Mutating a nanobody against a GCN5-related N-acetyltransferase

The target is a bacterial GCN5-related N-acetyltransferase: MKEIPTIQLDRLTLRPFSLEDASAVQDLAGDPYIAATTLYIPHPYEDGMAEDWIKTHAVNYHEGRSLELAIVHTEEKFLIGAICIGLNKMFDNGELAYWIGKPYKNNGYCTEAARGIIRYAFEQLDLNRVYARYLGKNPASGKVMKKLGMKYEGTLRQHVLKRGEYQDLIYYGLLKNEFFSENT

The starting nanobody, numbered sequentially along its chain, is: EVQLVESGGGLVQPGGSLTLSCAASGFRVSSFRMAWYRQAPGKKRELVAGIDRDGSTYYMDSVKGRFTISRDNAKNSVYLQMNSLRAEDTAVYYCATLNLFMFSDDNEDYLLWGQGTLVTVSS

In silico complex, binder last:
Amino acid sequence: MKEIPTIQLDRLTLRPFSLEDASAVQDLAGDPYIAATTLYIPHPYEDGMAEDWIKTHAVNYHEGRSLELAIVHTEEKFLIGAICIGLNKMFDNGELAYWIGKPYKNNGYCTEAARGIIRYAFEQLDLNRVYARYLGKNPASGKVMKKLGMKYEGTLRQHVLKRGEYQDLIYYGLLKNEFFSENT
Amino acid sequence: EVQLVESGGGLVQPGGSLTLSCAASGFRVSSFRMAWYRQAPGKKRELVAGIDRDGSTYYMDSVKGRFTISRDNAKNSVYLQMNSLRAEDTAVYYCATLNLFMFSDDNEDYLLWGQGTLVTVSS
């Protein structure tokens, strides 16, 4: 019902994607590194896919399926990545998902962006819980989850088959009251 | 503008055949995984068939060999050919897509749904 928000942070702006972002999305998300470290990003990332994906964001937000935001460097205006929350409004929980373009890794951008969208989810979307999951071969995501104050919730052993190799699927979760008691 | 519209449902005799169509607008059917679900009265919605972006297909066990999912990119449509229909195939059939890229389609909360088309298999 409401428009997709813009969230101003320290170094980053989280804003709606526009079709002008599509080329940068394809370039960044199309890197084999992104395919290797995410569960569901398409590979190869073909022409037109970014546009089709961006076109769905408004209806998905209005109908309560997801919130999908571009991570943009506030001062320099370049696209860094994407950060999204998949919504379960029946039980007031959200699934955090993100990718950071390979050139922009290791700058604390993911943690800053995640803290911002999680605060929005708890304050404005009235969620009780946010969780995330990642592949066992991607320990960098585990470090982000710990920095956010998220708690380990379990490992599904060899739950995903990716590129001919079984991988663990690791879950972290964060409750609303935990977020505000530790991040205020 | 982004939507899915099913058609082709109706009344059919046991052993008969029916083709369901799903027309998409606002995006290309080739960009996302597309699926058919069904819901019989009093039952949970269940996955019937799916087609991935690369054209790979999958089916629930009870429909394998009888149902075929296909995609026509030129018409921006997905089809479910249903053969050898049985009474237990009676349901409302829904077209669905996972258009989020970052989430699993095993969570029905993430799917974009059509309105459904009724299939009744009855003598």

All structures and binding effects described here are predicted by computation, not measured in a laboratory.

The first candidate changes the nanobody's phenylalanine 32 to asparagine and asparagine 99 to glycine. Phe32, in CDR1, rests against the target's Asp52, Trp53 and Thr56, while Asn99, in CDR3, hydrogen-bonds to Thr56 and Asn60. The candidate ranks far lower, with no reliable binding pose. Losing the aromatic ring may contribute, as may glycine's flexibility.

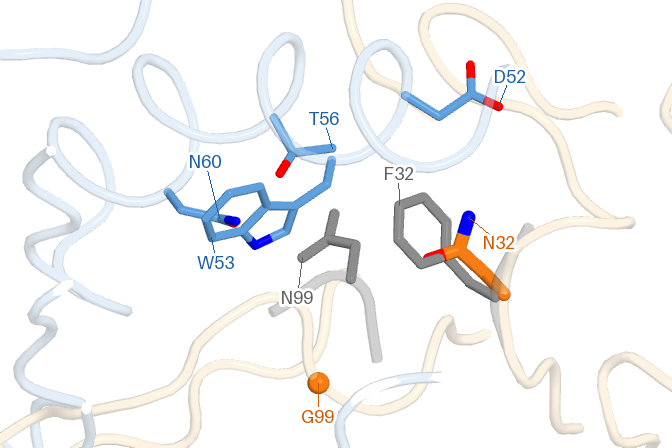
Phenylalanine 32 to asparagine and asparagine 99 to glycine, overlaid on the parent pose, with old side chains gray, new ones orange, and target Asp52, Trp53, Thr56 and Asn60 blue. Only one of the repeated predictions is pictured each time, with dashes for its possible hydrogen bonds; some don't hold up in repeat predictions, and the text doesn't count them.

Next, phenylalanine 32 to arginine is paired with aspartate 109 to threonine, replacing a hydrogen-bond partner of target Asn88. This is a much poorer predicted binder. Its placement is uncertain, but arginine may be a poor substitute for a ring lying against a helix.

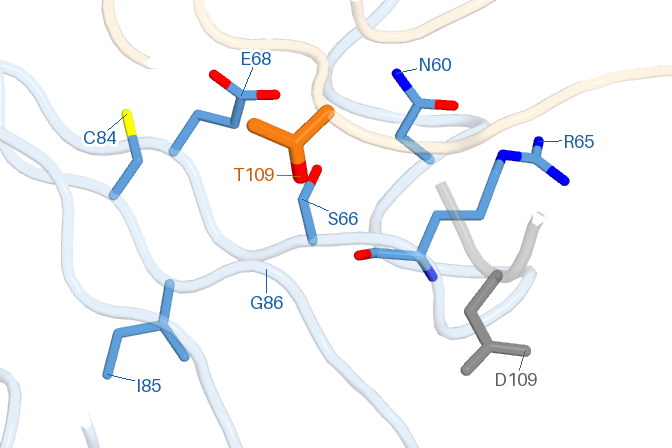
Aspartate 109 to threonine, overlaid on the parent pose, with target Arg65 and Gly86.

Glycine 26 to threonine and leucine 112 to tyrosine alter residues that graze target Lys55 and lean on Arg65, respectively. Together they are predicted to diminish binding sharply. Tyr112 gains contact with target Val59 and a hydrogen bond to Arg65. However, the nanobody's Val2 leaves Val59 and its Arg28 loses hydrogen bonds to the backbone of Asp47 and Gly48, which may outweigh those gains.

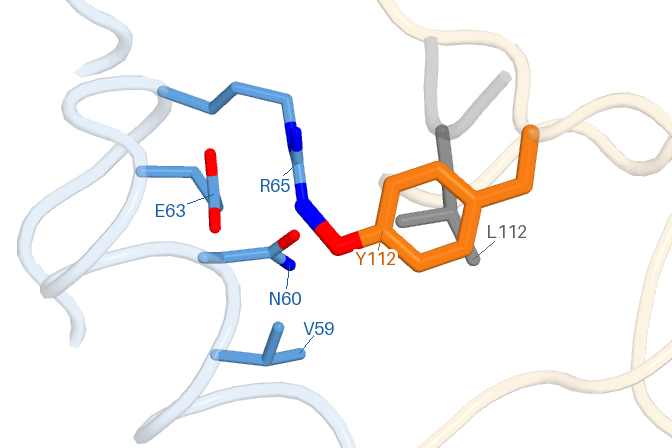
Leucine 112 to tyrosine, with target Val59 and Arg65.

Another candidate combines tyrosine 110 to glycine, leucine 111 to isoleucine and leucine 112 to phenylalanine. Tyr110 covers target Gly86 and hydrogen-bonds to Glu95, while both leucines lie by Arg65. It ranks far below the parent sequence and has no dependable pose. Removing the tyrosine side chain is a plausible cause.

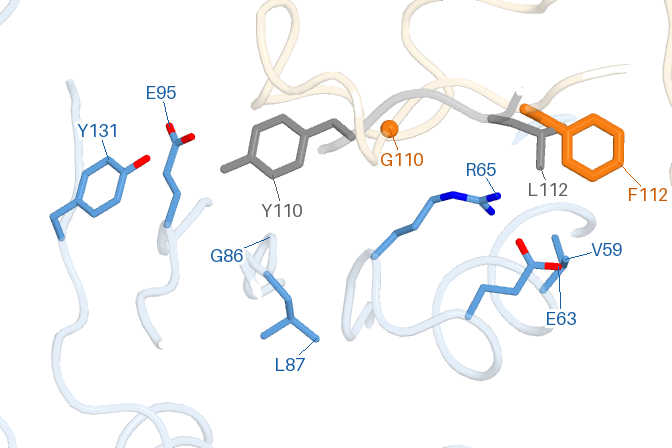
Tyrosine 110 to glycine and leucine 112 to phenylalanine, with target Arg65, Gly86 and Glu95.

Serine 31 to threonine, leucine 100 to tyrosine and phenylalanine 101 to tyrosine come next. Ser31 hydrogen-bonds to target Asp52, Leu100 touches Asn60 and Ser66, and Phe101 sits among Pro42, Tyr45, Met49 and Trp53. Predicted binding diminishes greatly, and no clear pose emerges. The larger side chains may crowd the interface.

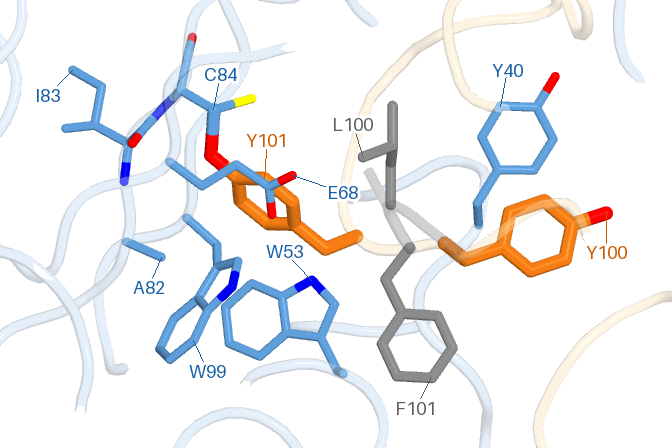
Leucine 100 and phenylalanine 101 each to tyrosine, with target Tyr40, Trp53 and Glu68.

Phenylalanine 103 to glutamine accompanies leucine 111 to glutamate. Phe103 lies across the target's strands at Cys84, Ile85, Gly86, Glu95 and Ala97, whereas Leu111 only brushes Arg65. The result is a far poorer predicted binder, without a trustworthy pose. Polar glutamine probably covers those strands less well.

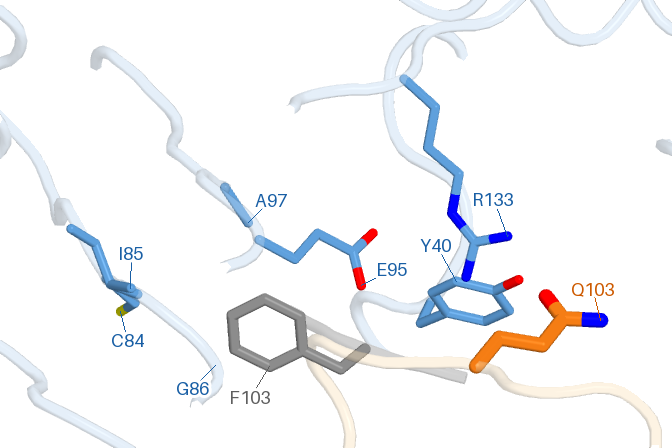
Phenylalanine 103 to glutamine, overlaid on the parent pose, with target Cys84, Glu95 and Ala97.

Still on the starting nanobody, asparagine 99 to serine and aspartate 109 to asparagine replace hydrogen-bond partners of target Thr56, Asn60 and Asn88. This candidate ranks higher and becomes the parent sequence. Ser99 has no stable contact and Asn109 only faint ones, so their contacts do not explain the gain. Elsewhere, the nanobody's Met102 trades target Ile41 for Trp53.

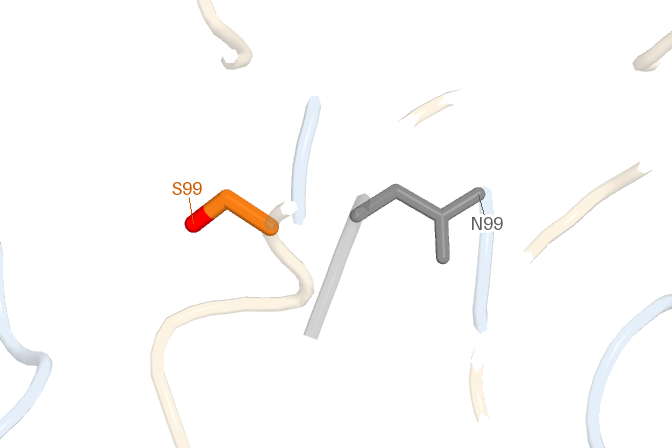
Asparagine 99 to serine, with the earlier nanobody overlaid on the new pose.

Tyrosine 58 to asparagine, serine 104 to aspartate and tyrosine 110 to arginine are then tried together. Tyr58 has no lasting target contact, Ser104 touches target Tyr40, and Tyr110 bonds to Glu95. The combination ranks much lower. Asp104 hydrogen-bonds to Tyr40 and Arg110 forms a salt bridge with Glu95, but Phe101 loses its backbone hydrogen bond with target Ile41, and Phe103 leaves Ile85. The new polar contacts may pull CDR3 out of position.

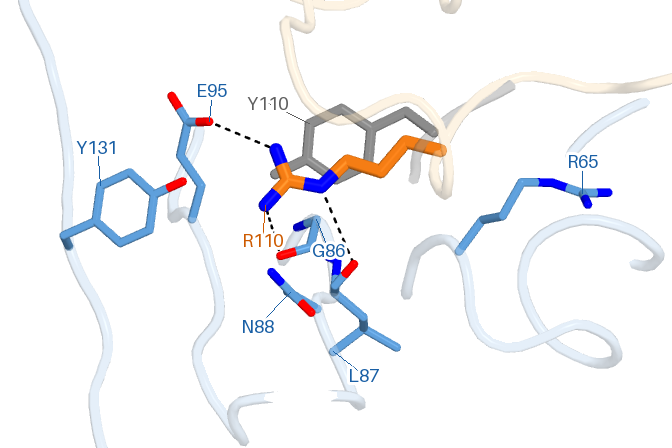
Tyrosine 110 to arginine, with target Gly86, Leu87 and Glu95.

The next candidate changes arginine 28 to tyrosine, leucine 100 to isoleucine and phenylalanine 101 to valine. Arg28 forms a salt bridge with target Asp52, Leu100 touches Asn60, and Phe101 lies against Tyr45 and Trp53. It is a much poorer predicted binder and cannot be placed reliably. Losing the charge pair could matter, as could putting beta-branched residues in CDR3.

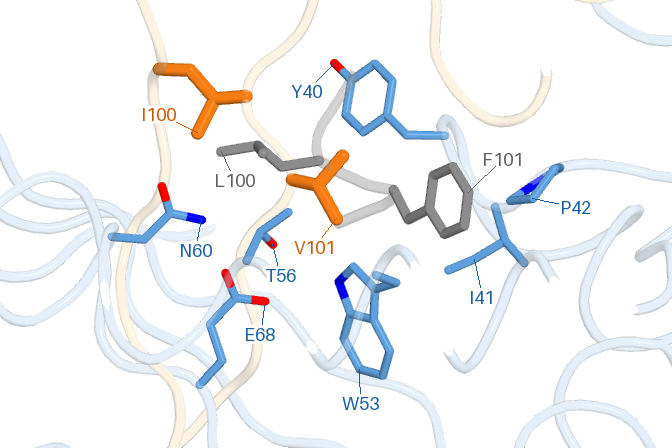
Leucine 100 to isoleucine and phenylalanine 101 to valine, overlaid on the parent pose, with target Pro42, Trp53 and Asn60.

Methionine 34 to asparagine, phenylalanine 101 to glutamine and methionine 102 to leucine follow. Met34 makes no stable target contact, Phe101 sits by target Tyr45, and Met102 nestles among Trp53, Cys84, Ala97, Tyr98 and Trp99. The mutations are predicted to boost binding, and all three join the parent sequence. Gln101 loses the backbone bond with Ile41 but keeps most of the packing and hydrogen-bonds to Tyr45. Leu102 occupies the same hydrophobic pocket and also reaches Ile41. The nanobody's Asp106 gains a salt bridge with target Arg133, and Asn109 bonds to Asn88. The loop may seat better, though no single mutation can be credited.

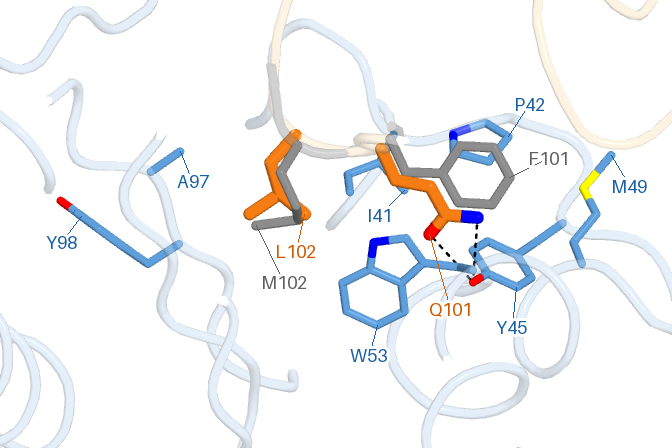
Phenylalanine 101 to glutamine and methionine 102 to leucine, with target Ile41, Tyr45 and Trp53.

Serine 104 to aspartate and asparagine 109 to glutamine alter the partners of target Tyr40 and Asn88. This pair ranks lower. Asp104 bonds to Tyr40 and forms a salt bridge with Arg133, but Gln109 loses the Asn88 hydrogen bond and Leu102 leaves Trp53. Glutamine may be too long to position its amide well.

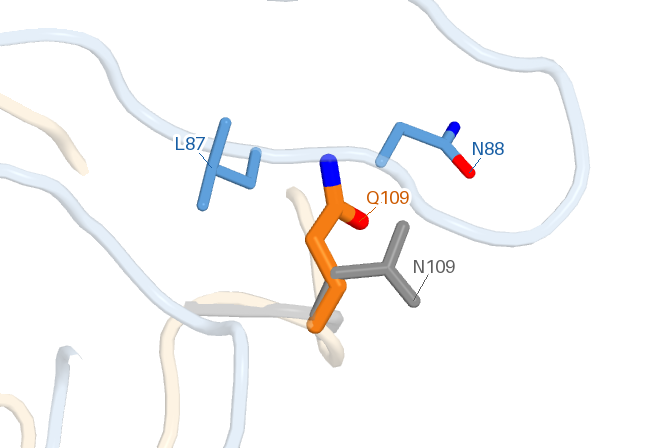
Asparagine 109 to glutamine, with target Leu87 and Asn88.

Glutamine 101 to phenylalanine, asparagine 109 to aspartate and tyrosine 110 to arginine replace residues that hydrogen-bond to target Tyr45, Asn88 and Glu95, respectively. The candidate is a poorer predicted binder. Phe101 regains its backbone bond with Ile41 and Arg110 pairs with Glu95, but this seems not to repay the lost bonds to Tyr45 and Asn88.

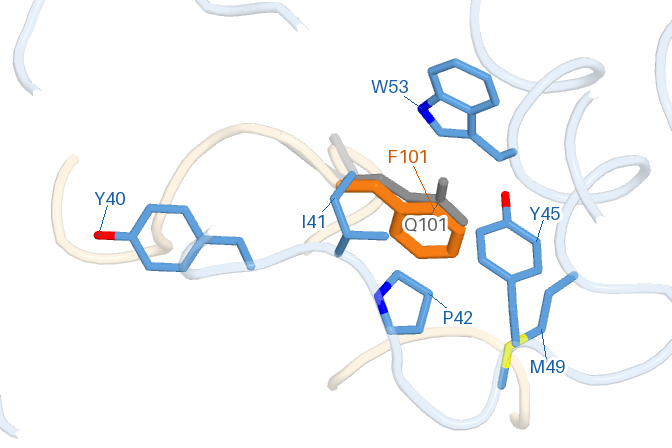
Glutamine 101 to phenylalanine, with target Ile41, Tyr45 and Trp53.

Glutamine 101 to phenylalanine and tyrosine 110 to arginine return with leucine 100 to glutamate, at the contact with target Asn60 and Ser66. Predicted binding diminishes steeply. Glu100 only skims target Trp53 and Glu68, whose like charge may repel it, and Leu102 slips from Trp53 and Tyr98.

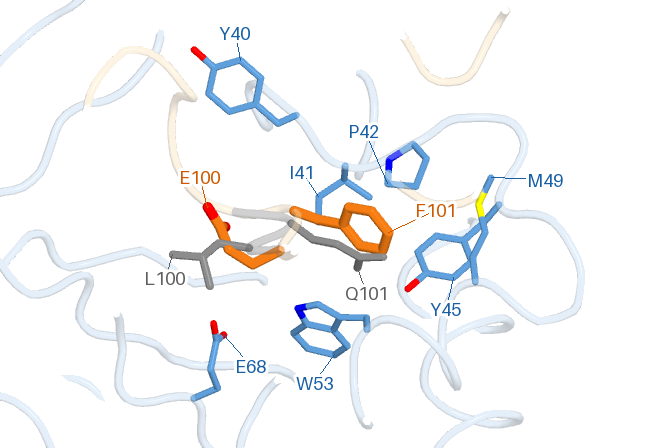
Leucine 100 to glutamate and glutamine 101 to phenylalanine, with target Tyr45, Trp53 and Glu68.

Asparagine 109 to glutamine and tyrosine 110 to proline change the stretch touching target Gly86, Leu87, Asn88 and Glu95. The candidate ranks far lower. Both new residues merely graze the target, and Leu100 loses its packing. Proline lacks tyrosine's aromatic ring and hydroxyl, and may also bend the loop.

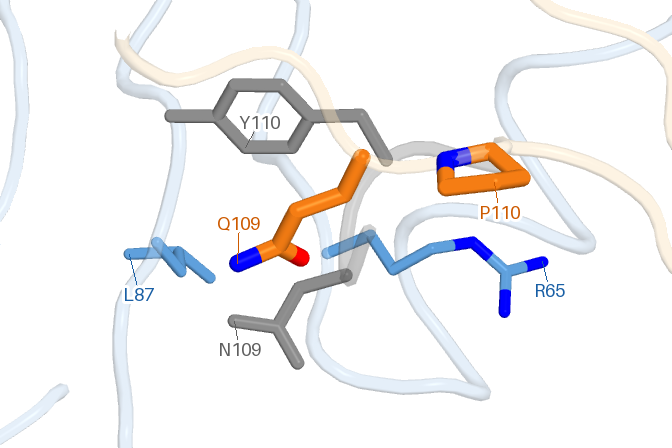
Asparagine 109 to glutamine and tyrosine 110 to proline, with the parent overlaid on the new pose beside target Arg65 and Leu87.

Arginine 53 to methionine, at CDR2's contact with target Pro42, is combined with phenylalanine 103 to valine, on the target's strands. This yields a poorer predicted binder. Met53 still touches Pro42, but Val103 reaches only Glu95, suggesting that it is too small for this surface.

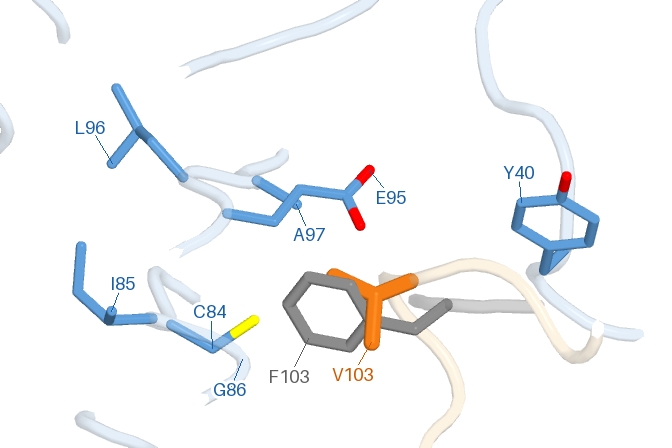
Phenylalanine 103 to valine, with target Cys84, Gly86 and Glu95.

Serine 99 to threonine, asparagine 109 to isoleucine and leucine 111 to glutamate come next. In the current parent sequence, Ser99 touches target Thr56 and bonds to Asn60, Asn109 bonds to Asn88, and Leu111 brushes Arg65. The set ranks much lower. Thr99 keeps serine's contacts, but Ile109 meets Asn88 without a hydrogen bond. Leu102 also loses target Trp53, Tyr98 and Trp99, hinting at a shifted loop.

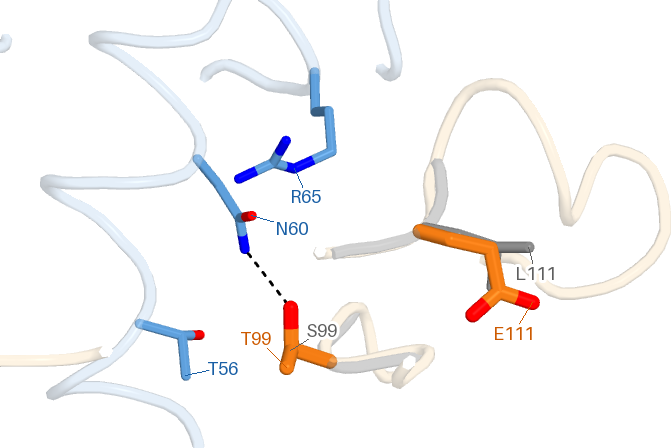
Serine 99 to threonine and leucine 111 to glutamate, with target Thr56, Asn60 and Arg65.

Arginine 53 to histidine and serine 104 to threonine vary the contacts with target Pro42 and Tyr40. The ranking is essentially unchanged, and the parent sequence stays. Both contacts persist and His53 also reaches Met49, so these positions appear to tolerate some variation.

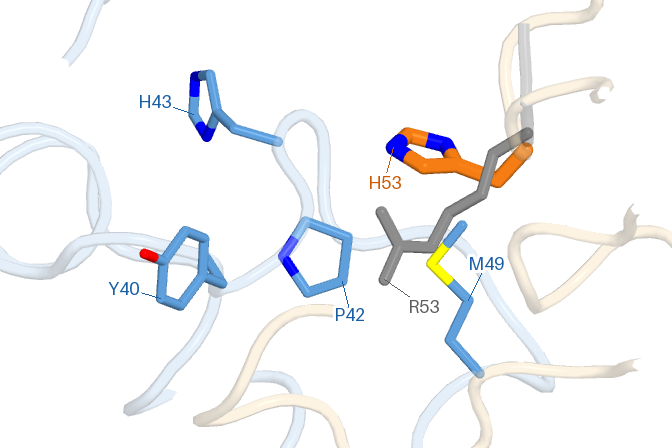
Arginine 53 to histidine, with target Pro42 and Met49.

Phenylalanine 32 to arginine and arginine 53 to phenylalanine replace the residues resting on the target's Asp52 to Thr56 stretch and on Pro42. They are predicted to diminish binding greatly. Arg32 hydrogen-bonds to the Asp52 backbone but loses the ring's packing, and Phe53 scarcely reaches Pro42. Every candidate lacking Phe32 ranks far lower, which suggests that the ring matters, although it is never changed alone.

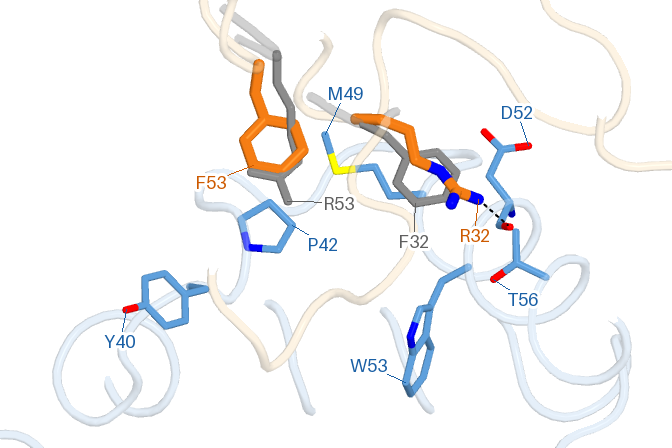
Phenylalanine 32 to arginine and arginine 53 to phenylalanine, with target Pro42, Asp52 and Trp53.

The best design carries asparagine 99 to serine, aspartate 109 to asparagine, methionine 34 to asparagine, phenylalanine 101 to glutamine and methionine 102 to leucine. It is a far better predicted binder than the start, with a confidently modelled interface: EVQLVESGGGLVQPGGSLTLSCAASGFRVSSFRNAWYRQAPGKKRELVAGIDRDGSTYYMDSVKGRFTISRDNAKNSVYLQMNSLRAEDTAVYYCATLSLQLFSDDNENYLLWGQGTLVTVSS

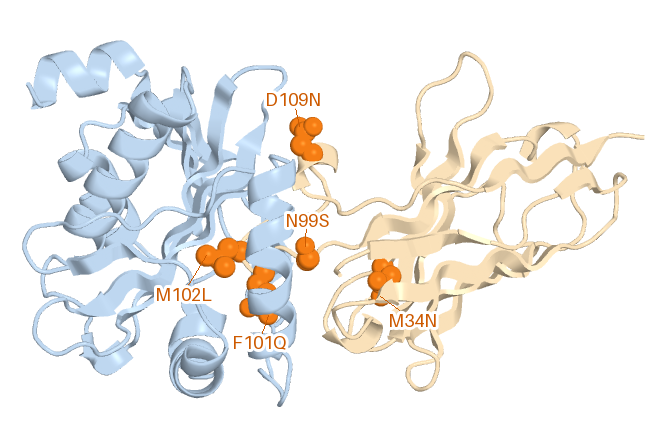
The final complex, with the target pale blue, the nanobody pale orange and mutated side chains as orange spheres.

The predictions favor a hydrophobic center in CDR3, with leucine at 100 against target Asn60 and Ser66, leucine at 102 in the aromatic pocket, and phenylalanine at 103 across the strands. Around it they favor polar partners of suitable length: Ser99 for target Asn60, Gln101 for Tyr45, Asp106 for Arg133, Asn109 for Asn88 and Tyr110 for Glu95. In CDR1, they favor keeping positive Arg28 and aromatic Phe32 beside target Asp52.

Since mutations always come in groups, these preferences are inferences. The predictions argue against removing the rings at nanobody positions 32, 103 and 110, placing acids at 100, 104 or 111, and adding salt bridges at the expense of CDR3's packing.